# Shaping a nanobody to the helical face of a KTSC domain

How does a binder cover hydrophobic side chains while accommodating the charged and polar groups beside them? This largely helical site on a KTSC domain-containing protein from Methylococcaceae sets leucine and isoleucine among glutamate, lysine and asparagine.

Target sequence: METFNEVNEISKLRIVFIETLSRQFIAITGCGIYVYLNPVTINELFNRYLNSSVPINVFARQCVRNVVA

Starting nanobody (VHH): QVQLVESGGGLVQAGGSLRLSCAASGSIFRIYIMGWYRQAPGKQRELVAAILTDGITKYADSVKGRFTISRGNAKNTVYLQMNSLSVEDTAVYYCAALARERGGPPGYGGIRLYWGQGTQVTVSS

Numbering runs sequentially along each chain, not by an antibody scheme. All structures, and all gains, losses or ties in binding, are computed rather than measured. Each trial starts from the baseline, the best design so far.

## Trial 1: What does L113N do?

L113N scores below the baseline and is dropped. In CDR3, Leu113 lies against target Asn5, Glu6 and Glu9, and its backbone hydrogen-bonds to Glu6. The variant cannot be placed reliably, but leucine probably covers the carbon portions of these polar residues better than asparagine can.

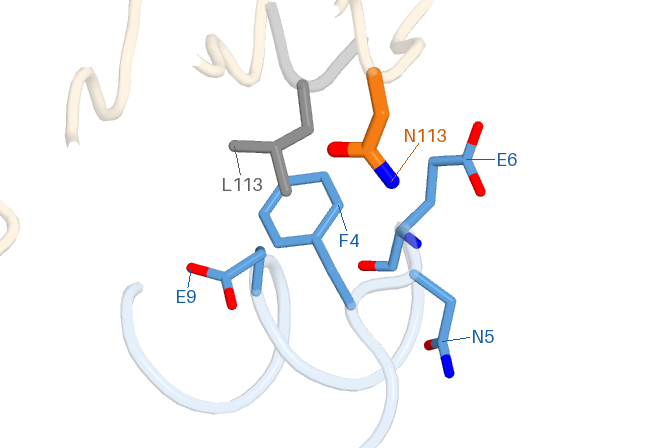
L113N beside target Asn5, Glu6 and Glu9, with the old side chain gray, the new one orange and target residues blue. The close-ups each come from a single predicted structure, whose polar contacts are dashed; a bond that most other predictions lack is treated as absent in the text.

## Trial 2: How does R30H/T53K fare?

R30H/T53K is predicted to be tolerated, and the baseline stays. In CDR1, Arg30 hydrogen-bonds to target Tyr49 and the backbone of Ser52 and Val54, whereas histidine only rests against Ser53. Neither threonine nor lysine at binder position 53 makes steady contact. New hydrogen bonds from binder Asp54 to target Asn57 may offset the loss.

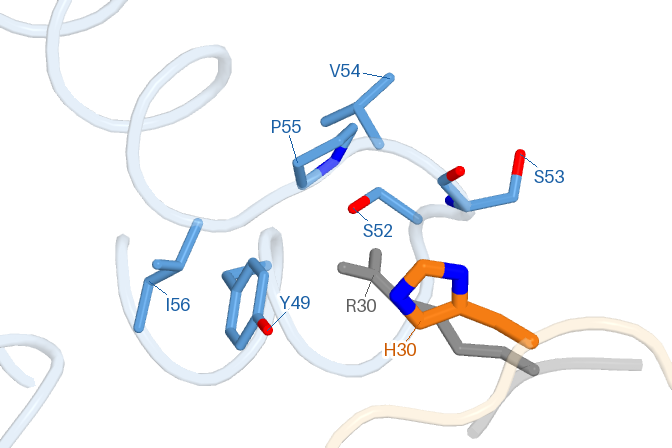
R30H near target Tyr49, Ser52, Ser53 and Val54.

## Trial 3: What follows from K58D/R100K?

K58D/R100K comes out ahead in the prediction and becomes the baseline. In CDR2, Lys58 forms a salt bridge with target Glu19, while aspartate finds no steady partner. In CDR3, Arg100 hydrogen-bonds to target Asn51, while lysine just grazes Leu50 and Asn51. These losses do not explain the gain, and neither change can be credited alone.

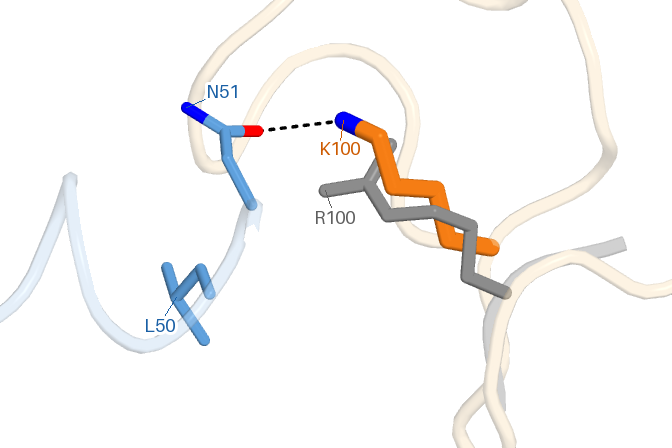
R100K beside target Leu50 and Asn51.

## Trial 4: What happens with R30M/I111Y?

R30M/I111Y is predicted to be very damaging and is discarded. Methionine cannot reproduce the side-chain hydrogen bonding of binder Arg30. In CDR3, Ile111 sits against target Ile10 and Leu50, where tyrosine may be too bulky. With no dependable model of the complex, either change could be responsible.

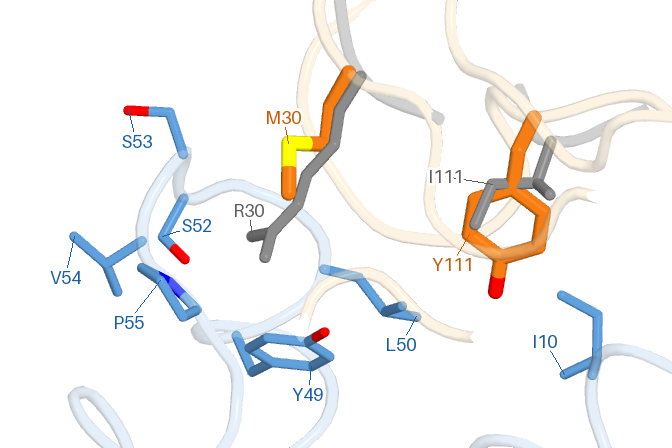
R30M/I111Y with target Ile10, Tyr49, Leu50 and Ser52.

## Trial 5: Where does Y32I/G107Y land?

Y32I/G107Y scores far below the baseline, which stands. In CDR1, Tyr32 covers target Leu13 and Leu50 and hydrogen-bonds to the Leu50 backbone. In CDR3, the Gly107 backbone bonds to target Asn51. The variant's placement is uncertain; losing the ring and hydroxyl, or glycine's flexibility, could account for the drop.

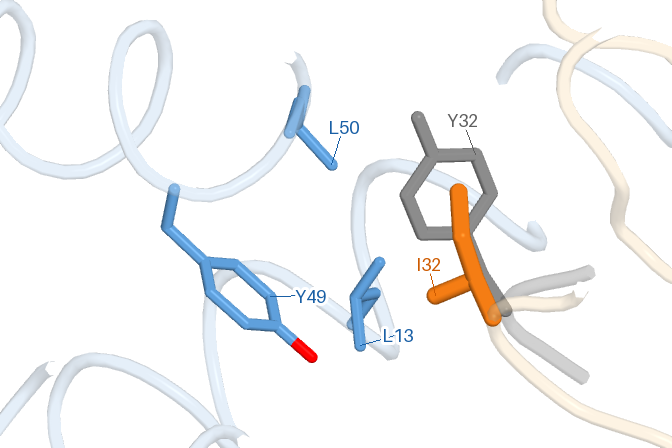
Y32I among target Leu13, Tyr49 and Leu50.

## Trial 6: What is the effect of L52D?

The predicted effect of L52D is negative, so leucine stays. In CDR2, Leu52 makes a hydrophobic contact with target Val16. No reliable arrangement emerges for the variant, but stripping water from a carboxylate beside valine is likely to be costly.

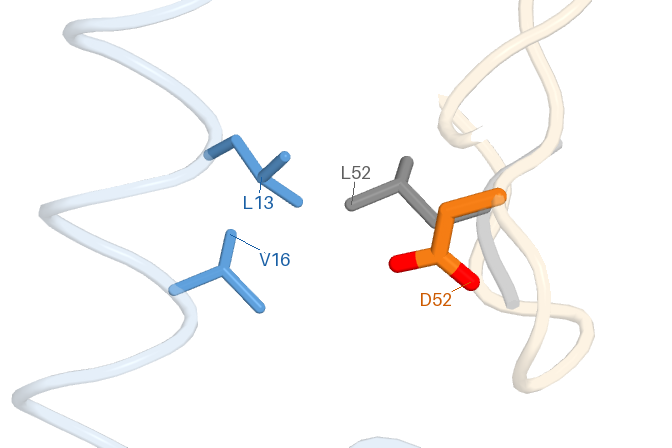
L52D near target Leu13 and Val16.

## Trial 7: What about L52N?

L52N also comes out behind in the prediction and is set aside. The complex is again uncertain. Since asparagine is neutral, charge alone is unlikely to explain both results: the shared problem seems to be a shorter, polar side chain facing target Val16.

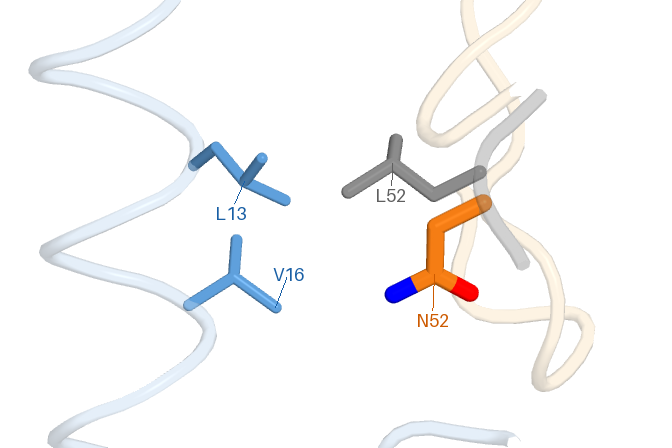
L52N near target Leu13 and Val16.

## Trial 8: How does F29R/L113G compare?

F29R/L113G scores below the baseline and is not kept. In CDR1, Phe29 rests on target Asn51 and Ser52, and arginine replaces its ring with a flexible, charged chain. Glycine removes the Leu113 side chain that lies along target Asn5, Glu6 and Glu9. The result agrees with trial 1, though the changes are not separated and the variant has no trustworthy pose.

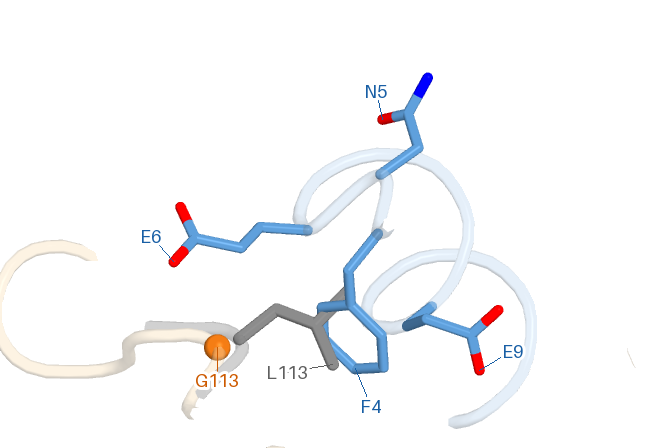
L113G beside target Asn5, Glu6 and Glu9.

## Trial 9: What does P106L/G107N do?

P106L/G107N scores about level with the baseline, which is retained. The backbone hydrogen bond to target Asn51 passes from binder Gly107 to Leu106, while Asn107 only brushes that residue. CDR3 may tolerate the pair because the bond survives one position along.

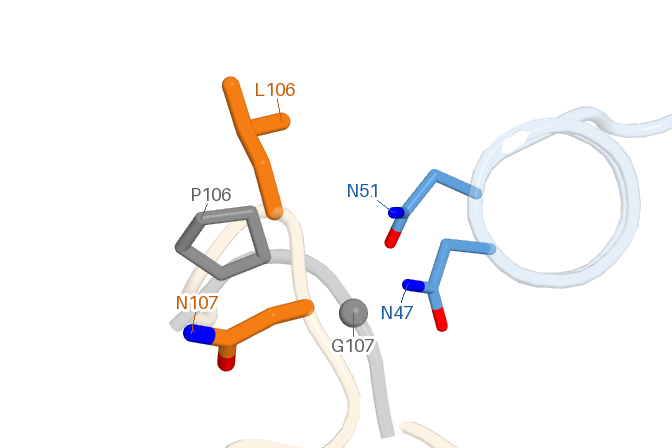
P106L/G107N near target Asn47 and Asn51.

## Trial 10: How does F29I/L98I fare?

F29I/L98I falls far behind in the prediction and is dropped. Binder Phe29 gives up its ring beside target Asn51 and Ser52. In CDR3, Leu98 fits against target Glu9 and Ile10, and isoleucine, branching closer to the backbone, may fit differently. The variant cannot be positioned with confidence, but both changes stay hydrophobic, suggesting that shape matters.

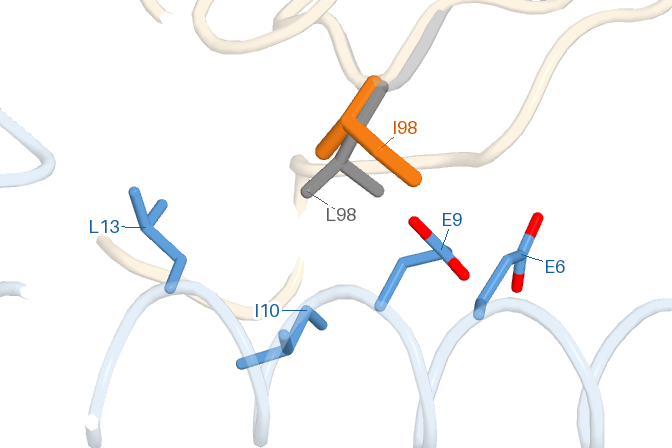
L98I, laid onto the earlier design's pose, with target Glu6, Glu9, Ile10 and Leu13.

## Trial 11: What follows from K100Y/I111N?

The predicted effect of K100Y/I111N is strongly negative, so the baseline holds. Binder Lys100 scarcely reaches the target, whereas Ile111 nestles against target Ile10 and Leu50. A polar amide at that hydrophobic spot is a plausible cause, although the complex is uncertain and the new tyrosine may contribute.

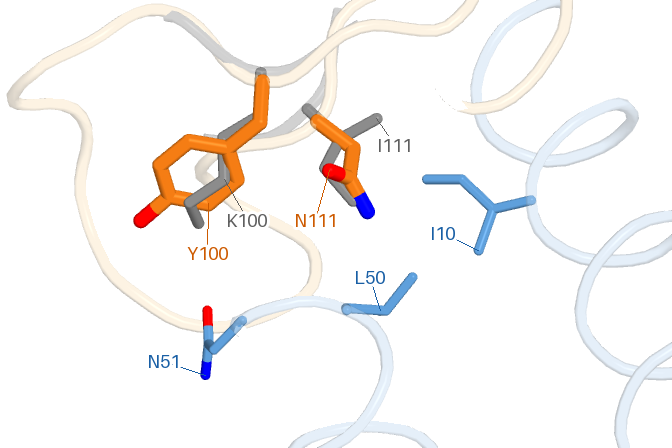
K100Y/I111N, laid onto the earlier design's pose, with target Ile10, Leu50 and Asn51.

## Trial 12: What happens with T53P?

T53P is predicted to be advantageous and is carried forward. In CDR2, Thr53 only skims target Tyr49 and Ile56, while proline settles against target Leu13 and Ile56. Its nonpolar ring probably suits them and may stiffen the loop. Binder Leu52 now touches target Lys12, and binder Asp58 forms a salt bridge with that lysine, while the bridge from binder Arg112 to target Glu6 disappears.

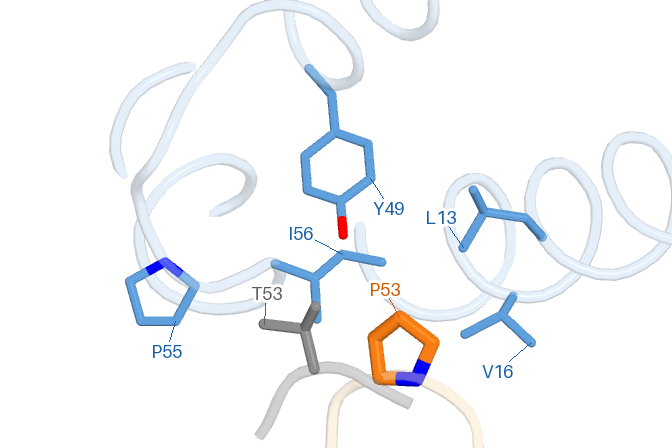
T53P among target Leu13, Val16, Tyr49 and Ile56.

## Trial 13: Where does P53T/G107N land?

P53T/G107N scores below the new baseline, so neither change is kept. Threonine gives up proline's packing against target Leu13 and Ile56, and trial 12 suggests that this matters. Binder Asn107 also loses glycine's backbone bond to target Asn51, this time without a neighbor taking it over.

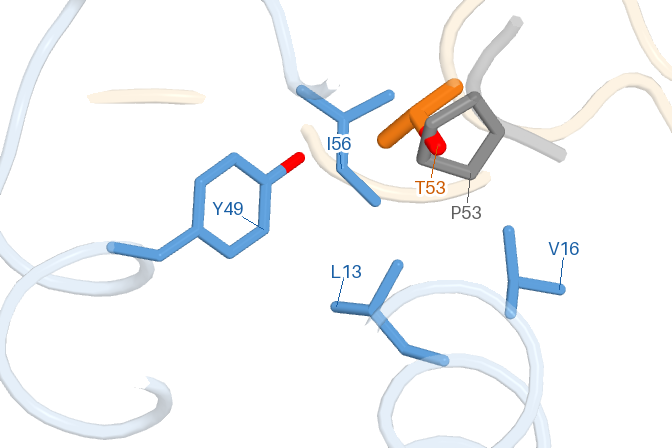
P53T among target Leu13, Val16, Tyr49 and Ile56.

## Trial 14: What is the effect of I33L/I111L?

I33L/I111L scores far above the baseline and replaces it. Both positions keep their partners: target Glu9 for Leu33 in CDR1, and target Ile10 and Leu50 for Leu111. Binder Tyr32, Tyr37 and Leu98 gain packing against target Tyr49, Asn5 and Leu13, respectively, while some contacts lapse, including binder Tyr108 with target Leu50. Shifting the side-chain branches may let the surfaces seat better, but each change's share is unknown.

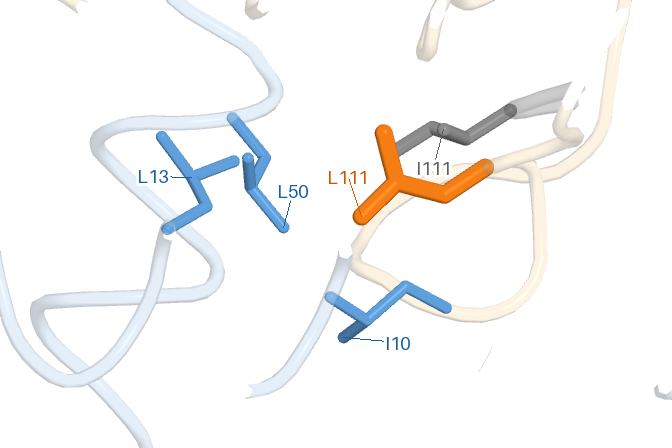
I111L beside target Ile10, Leu13 and Leu50.

## Trial 15: What does L98G do?

L98G is predicted to be severely damaging, and leucine stays. Binder Leu98 now spans target Glu9, Ile10 and Leu13. The variant yields no reliable complex, but glycine probably leaves a cavity over this helix and may loosen CDR3.

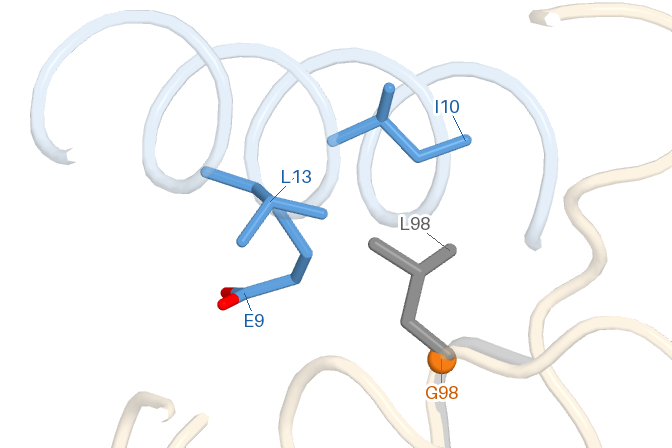
L98G beside target Glu9, Ile10 and Leu13.

## Trial 16: How does K100R/L111I compare?

K100R/L111I comes out behind in the prediction and is not adopted. Binder Lys100 rests on target Leu50, while arginine hydrogen-bonds to that residue's backbone and to Asn51. Binder Tyr108 also gains a bond to target Arg14. However, binder Ile111 no longer meets target Ile10, and binder Tyr32 and Leu98 lose target Tyr49 and Leu13, respectively. The lost packing may outweigh the added bonds, though neither change is isolated.

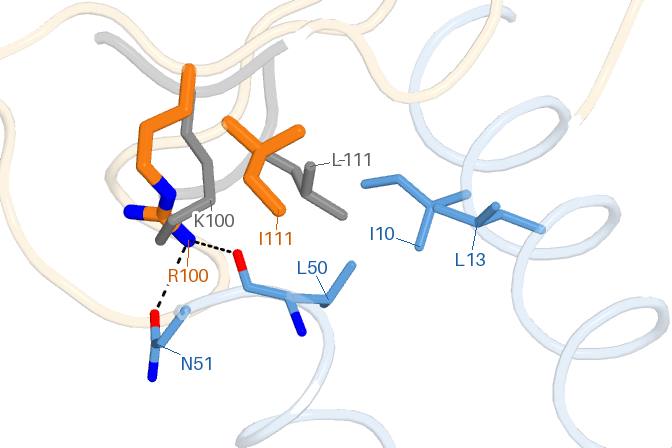
K100R/L111I with target Ile10, Leu13, Leu50 and Asn51.

## Which design is best overall?

The design from trial 14, carrying I33L/T53P/K58D/R100K/I111L, scores far above the start, and its interface is modelled with confidence.

Final sequence: QVQLVESGGGLVQAGGSLRLSCAASGSIFRIYLMGWYRQAPGKQRELVAAILPDGITDYADSVKGRFTISRGNAKNTVYLQMNSLSVEDTAVYYCAALAKERGGPPGYGGLRLYWGQGTQVTVSS

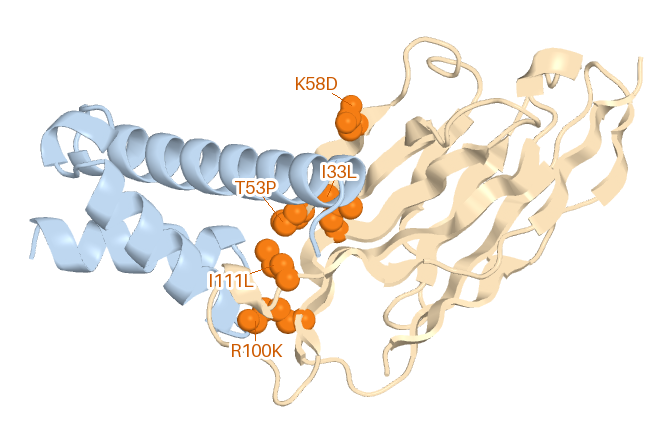
The final complex, with the target pale blue, the binder pale orange and side chains that differ from the start as orange spheres.

## What does this target want from a binder?

The predictions favor closely fitted nonpolar side chains over target Ile10, Leu13 and Leu50, supplied by binder Tyr32, Pro53, Leu98 and Leu111. Single changes support proline at binder position 53 and leucine at 52, 98 and 113. The leucines at 33 and 111 are supported as a pair, as are Asp58 and Lys100.

Around this core, the favored design has polar partners for the rim. Binder Arg30 bonds to target Tyr49 and the adjoining loop, framework Tyr37 to target Glu9, Asp58 to target Lys12, and the Gly107 backbone to target Asn51. Some rim bonds appear exchangeable, and adding more does not guarantee better predicted binding.

The predictions argue against small polar residues at binder positions 52 and 113, and against glycine at 98. With less certainty, because the changes come in pairs, they also disfavor tyrosine or asparagine at 111 and removing the aromatic rings at 29 and 32.